Q: What surface of the target does this nanobody cover?

A: The target is a pyridoxamine 5'-phosphate oxidase N-terminal domain-containing protein from Chloroflexota. The nanobody, mainly through CDR3, covers several strands and the neighboring helices and loops, a surface that mixes nonpolar side chains with positive charges. Every structure here, and every gain, loss or lack of change in binding, is computed rather than measured.

Q: Here are the sequences, each numbered sequentially rather than by an antibody scheme.

Target: MTSSTTNYFAPLEGAQFMVLTTYRANGTAVPTTVWFADAGGTLYITTNVQLKKVGRIRANPAATVAASDRVGTVQGPAIPAQARVLEPAEFPAAEAALRAKYGDLYATMTAQMDATQPPNSRIFIAVTPP

Starting nanobody: QVQLQESGGGLVQPGGSLRLSCAASGFTLSDYSMSWVRQAPGEGREWVSGIDGFDGIKDYADSVKGRFTIARDNVKNTLYLLMDSLKSDDTAVYYCAKIDIFESFRFLDNIDSWGQGTQVTVSS

Predicted complex (target, then binder):
Amino acid sequence: MTSSTTNYFAPLEGAQFMVLTTYRANGTAVPTTVWFADAGGTLYITTNVQLKKVGRIRANPAATVAASDRVGTVQGPAIPAQARVLEPAEFPAAEAALRAKYGDLYATMTAQMDATQPPNSRIFIAVTPP
Amino acid sequence: QVQLQESGGGLVQPGGSLRLSCAASGFTLSDYSMSWVRQAPGEGREWVSGIDGFDGIKDYADSVKGRFTIARDNVKNTLYLLMDSLKSDDTAVYYCAKIDIFESFRFLDNIDSWGQGTQVTVSS
């Protein structure tokens, strides 16, 4: 049977941003602030494929998340999670979730990124319970 | 091509002031979060100050609060760091840094472009 209706990421409810912590090969924790949208208990993130968090996630899916403001000041408890870099076929669902949460702001920011970065720079990450 | 060119560094006595400039080309500076980052001799890079590209909120490392001011001039496409009440431990190479569009300025991992740096030396 499917799991309980309990939202594993409930401490993130109402948060505009979160700190996603990923880990270097030597175990060093590296926090970064990200935009996220919760759709059906999966958190979706967009980022630039060239940033180091992408490589860290590919090597080690272990992560934590915590609610934050835009500049990364933590506003809630750290929640264990796992992260996976999505394949392009999965991007439309992730984009739809982010657009639903952030609206025109998301559209403006993606247009700016797409105008100034190489093609295929914008990728998505799914964050799920461990 | 994104380019960031810092200037305005130099030798100054303790208690002195400097204004650093970062001329940006290849992008509109006001569309992005920007940071100043410094590296003292023999040390890692330390975030100093940032300005959010979205809402213009500014923040500072505790070590420089009340002494440094970040500012930008969107007509000149230039970022500034106004440094007052300089101390010997402010001696470092100062770098201008462009933050990726969806990222926060507080984290060095989010920097997608760096300048070459300008040296600030505070000594009597």

What happens with F102Q and R106Y in the binder's CDR3?

A: Computed binding goes down sharply. F102 starts among target W35, T46, Y106, M109, T110 and M113, while binder R106 only grazes a loop. The design has no reliable placement, so its contacts are unknown. Losing the ring's packing is a plausible cause, though neither swap is isolated.

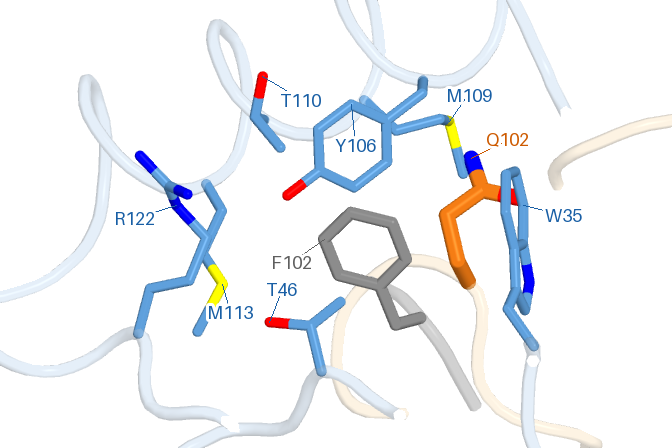
F102Q is overlaid on the earlier pose near target W35, Y106 and M113, with the old side chain gray, the new one orange and target residues blue. In every panel, a dashed line is a polar contact in that particular model; the description keeps to bonds found in a majority of the models.

Q: What about S104H and N110W in CDR3?

A: The modelled interaction gets much weaker. S104 hydrogen-bonds to the backbone of target R70 and V71, and N110 rests on target T32. No dependable pose emerges, perhaps because one or both larger side chains lack room.

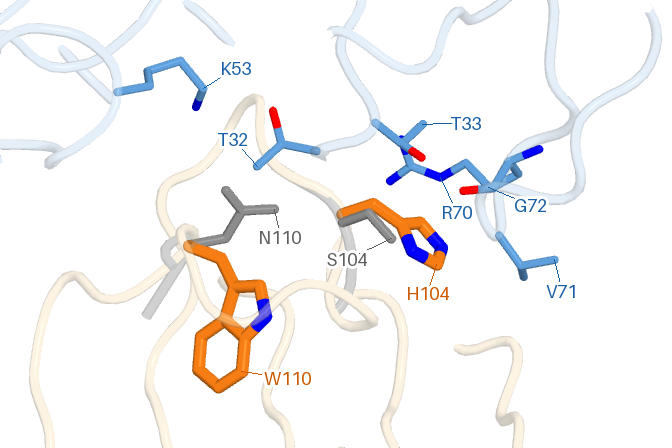
S104H and N110W are shown with target T32, T33, R70 and V71.

Q: And D109E, in the same loop?

A: Predicted binding is essentially unchanged. Glutamate preserves the salt bridge to target R56 and also reaches K52, with no evident benefit. The starting design remains the running best.

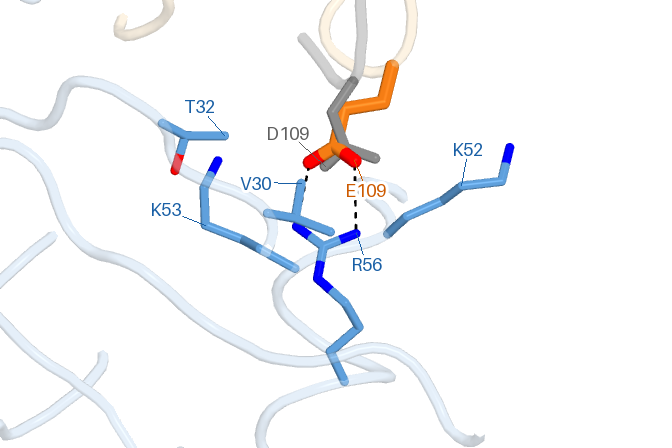
D109E is shown with target K52 and R56.

Q: How do Y32L in CDR1 and I101N in CDR3 fare?

A: Computed binding stays about level. L32 loses tyrosine's hydrogen bond to target T116. I101 lies against target M109, Q112 and M113, whereas asparagine keeps the M113 contact and hydrogen-bonds to the M109 backbone. Losses and gains may offset each other.

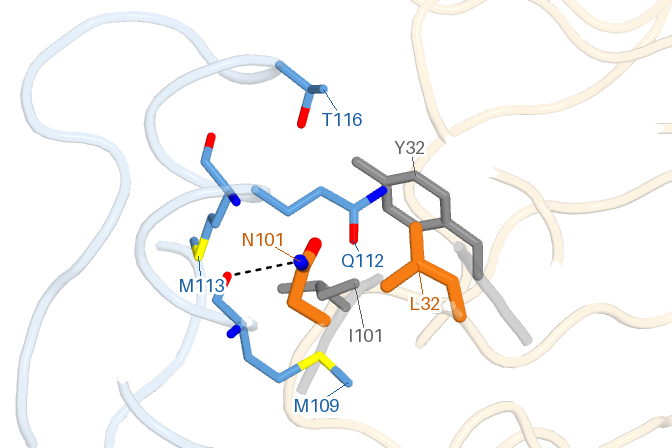
I101N and Y32L appear beside target M109, Q112, M113 and T116.

Q: What do E103Y and I111G do in CDR3?

A: The design is less likely to bind, by the model. E103 makes a hydrogen bond to target T47 and a salt bridge with K53, while I111 only brushes target L51. The new contacts are uncertain, but tyrosine cannot replace that charge pair, and glycine may loosen the loop.

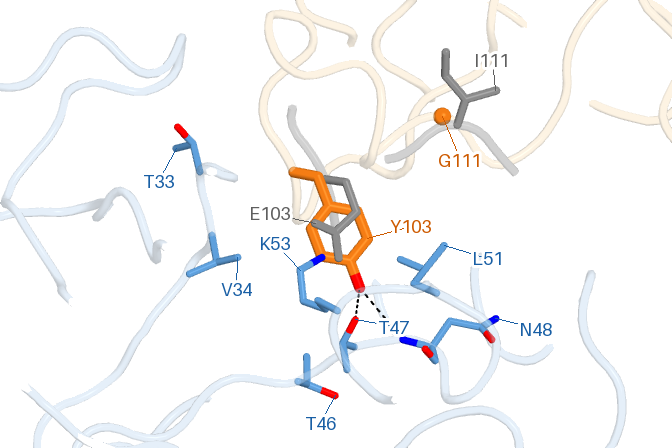
E103Y and I111G appear with target T47, L51 and K53.

Q: Suppose CDR3 takes F102Y and F107Y?

A: Predicted binding is reduced, with no trustworthy pose. F102 occupies the patch around target W35, and F107 lies across target P31, T32, T33 and G72. Each swap adds only a hydroxyl, which may be hard to accommodate at one site or both.

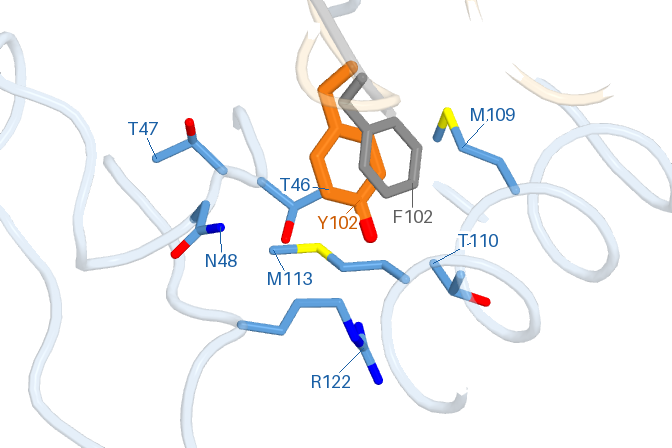
F102Y is shown among target T46, M109, M113 and R122.

Q: What about D109Y alone?

A: Computed binding goes down steeply, and the nanobody cannot be placed reliably. Tyrosine removes the charge that pairs with target R56 and adds bulk, and either could hurt.

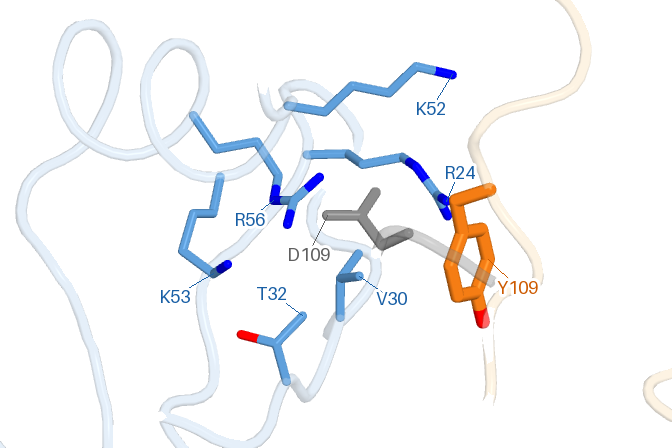
D109Y is overlaid on the earlier pose near target K52, K53 and R56.

Q: And D109I?

A: This design is also far less likely to bind, by the model, and its pose is unresolved. Isoleucine is smaller than tyrosine but equally unable to form a salt bridge with target R56. Since glutamate is tolerated, negative charge seems to be what matters.

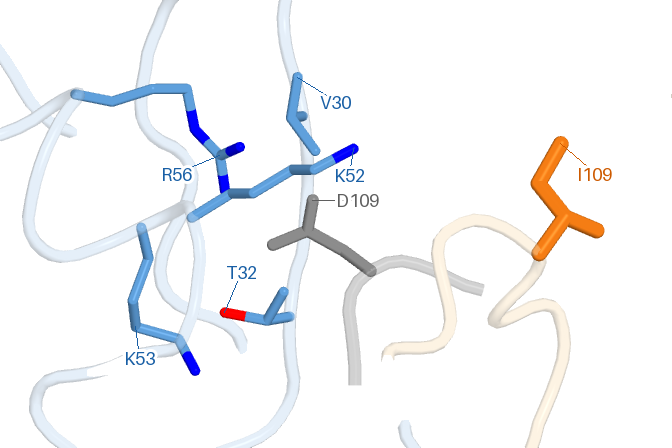
D109I is overlaid on the earlier pose near target V30, T32 and R56.

Q: What comes of Y32F in CDR1 with F54Y in CDR2?

A: The modelled interaction holds roughly steady. F32 leans on target T116 instead of hydrogen-bonding to it, and Y54 keeps phenylalanine's contacts with target R70 and L105. Both positions appear to accept either ring.

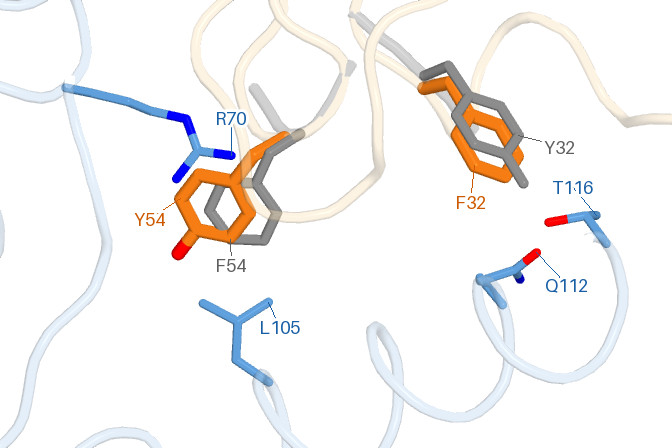
F54Y and Y32F appear with target R70, L105 and T116.

Q: How about F102E and I111P in CDR3?

A: Predicted binding is about the same. E102 gives up most of the ring's packing, still touches target M113, and hydrogen-bonds to T47 and the N48 backbone. P111 now meets target K52, and contacts shift in CDR1 and CDR2. These new interactions may compensate, so phenylalanine is not the only workable residue at 102.

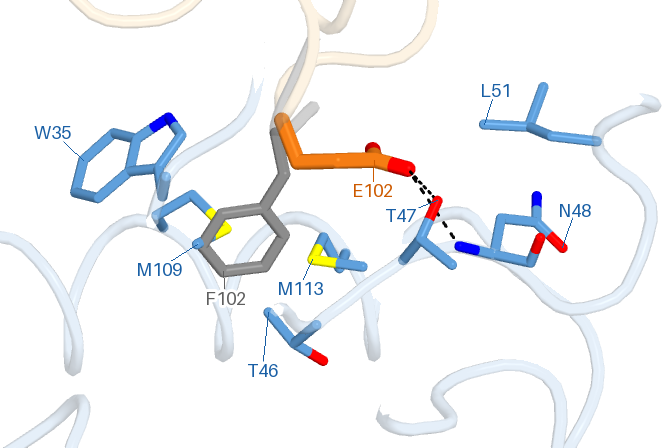
F102E is shown with target T47, N48 and M113.

Q: What follows from F105M and R106S in CDR3?

A: The modelled interaction gets weaker. F105 rests against target V71, and R106 skims target V71, G72 and T73. Flexible methionine may cover the valine less well than a ring, but without a dependable pose the cause stays open.

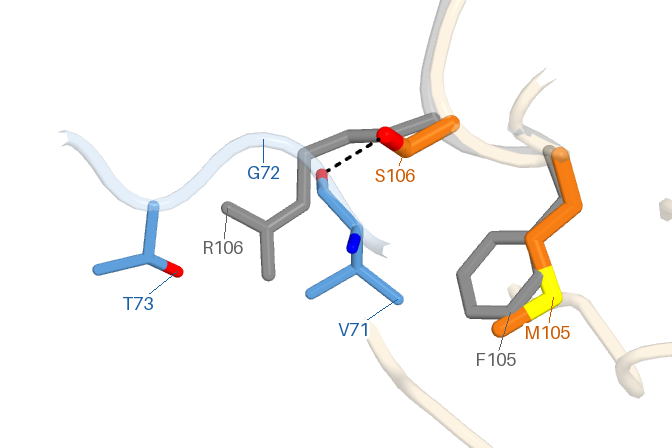
R106S and F105M appear beside target V71, G72 and T73.

Q: And Y32R in CDR1 with D109K in CDR3?

A: Predicted binding is greatly reduced, leaving no credible placement. Y32R removes the hydroxyl-bearing ring by target T116, and D109K puts a positive charge where aspartate pairs with target R56. Repulsion would fit the other swaps at 109, though Y32R may contribute.

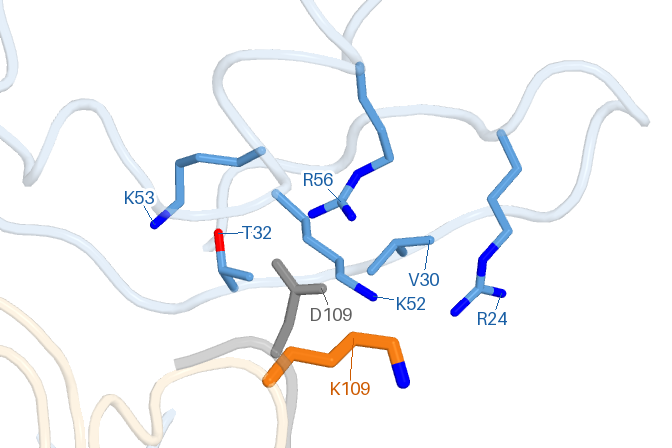
D109K is shown with target K52, K53 and R56.

Q: What does I101P do in CDR3?

A: Computed binding goes up, and this design becomes the running best. Proline touches the same target residues as isoleucine, M109, Q112 and M113, so those contacts don't explain the gain. Its ring may hold the loop in a suitable shape. Elsewhere, binder V2 reaches target T116, binder D31 gains a backbone hydrogen bond with target Q112, and binder Y32 trades its T116 hydrogen bond for contact with Q112.

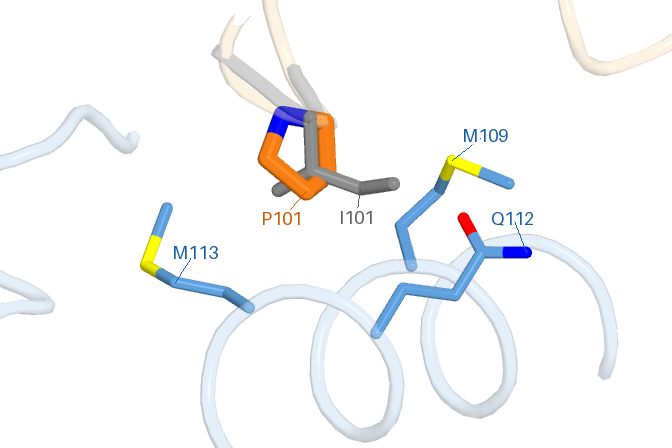
I101P is shown with target M109, Q112 and M113.

Q: With P101 kept, what about D31R in CDR1 and S104G in CDR3?

A: The modelled interaction gets stronger, and both swaps join the running best. R31 retains the backbone hydrogen bond with target Q112. G104 exchanges serine's bond to the target V71 backbone for a backbone-to-backbone bond with target T33, and binder D109 gains contact with target V30 and T32. Glycine may let the loop approach the strand more closely, but its effect cannot be separated from that of D31R.

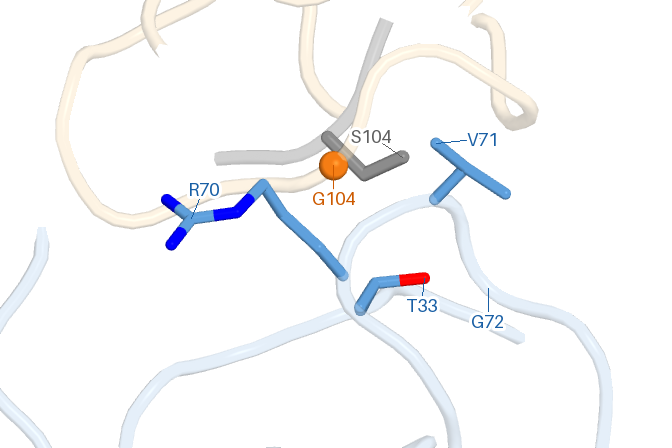
S104G appears with target T33, R70, V71 and G72.

Q: How do R31L and F102L fare on that background?

A: Predicted binding is reduced, so neither is kept. L31 touches target Q112 without the backbone hydrogen bond. L102 still meets target W35, T46, Y106 and M109, but loses T110, M113 and a backbone bond with W35. Several binder contacts with target T116 also disappear. Leucine may fill the patch less completely, though either swap could be responsible.

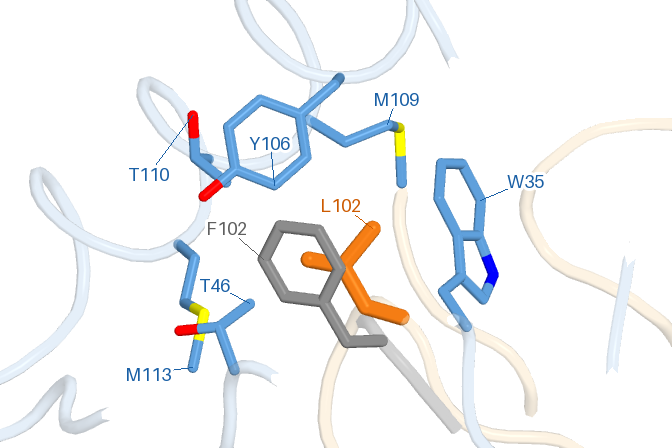
F102L is shown among target W35, Y106, T110 and M113.

Q: What about R106P and N110S in CDR3?

A: Predicted binding is improved, making this the running best. Local contacts don't explain it: P106 loses arginine's hydrogen bond to target T73, and S110 hardly reaches target T32, where asparagine rests. However, binder D100 gains a salt bridge with target R122, and binder E103 meets target V34, suggesting that the loop settles differently.

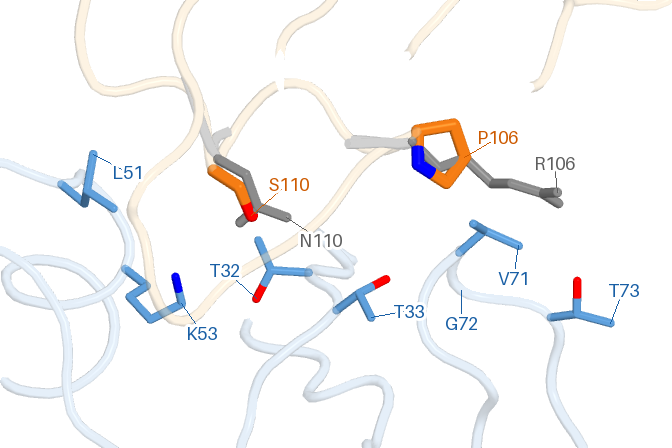
N110S and R106P appear with target T32, T33, V71 and T73.

Q: Which design is best overall?

A: The one carrying D31R, I101P, S104G, R106P and N110S. By the model, it is far more likely to bind than the start, and its interface is predicted with confidence.

Final nanobody: QVQLQESGGGLVQPGGSLRLSCAASGFTLSRYSMSWVRQAPGEGREWVSGIDGFDGIKDYADSVKGRFTIARDNVKNTLYLLMDSLKSDDTAVYYCAKIDPFEGFPFLDSIDSWGQGTQVTVSS

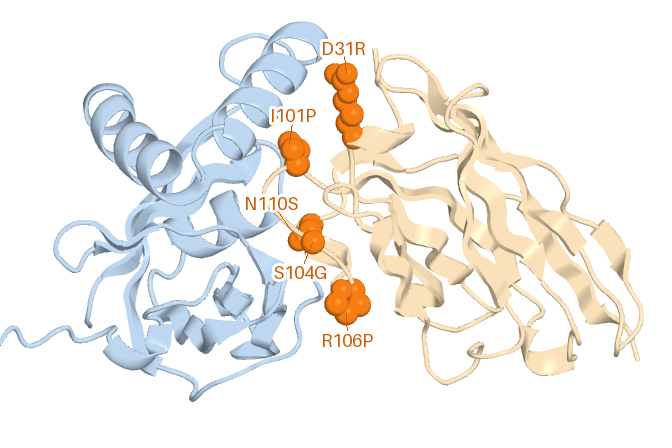
The whole final complex shows the target in pale blue, the binder in pale orange and the side chains that differ from the start as orange spheres.

Q: So what does this target want from a binder?

A: The predictions favor acidic side chains facing its positive charges: binder D109 with target R56, E103 with K53, D100 with R122, and D52 and D55 with R70. The evidence is clearest at 109, where aspartate or glutamate serves.

They also favor binder phenylalanines at 102, against target W35, Y106, M109 and M113; at 105, on target V71; and at 107, by target P31 and T32. Glutamate at 102 is tolerated alongside I111P. Proline at 101 helps by itself, while R31 with G104, and P106 with S110, are supported only as pairs. Binder positions 32 and 54 seem more forgiving.

The main thing to avoid is losing the negative charge at 109. Less certainly, since these swaps come in pairs, the predictions disfavor tyrosine at 103, bulky residues at 104 and 110, and glutamine, tyrosine or leucine at 102.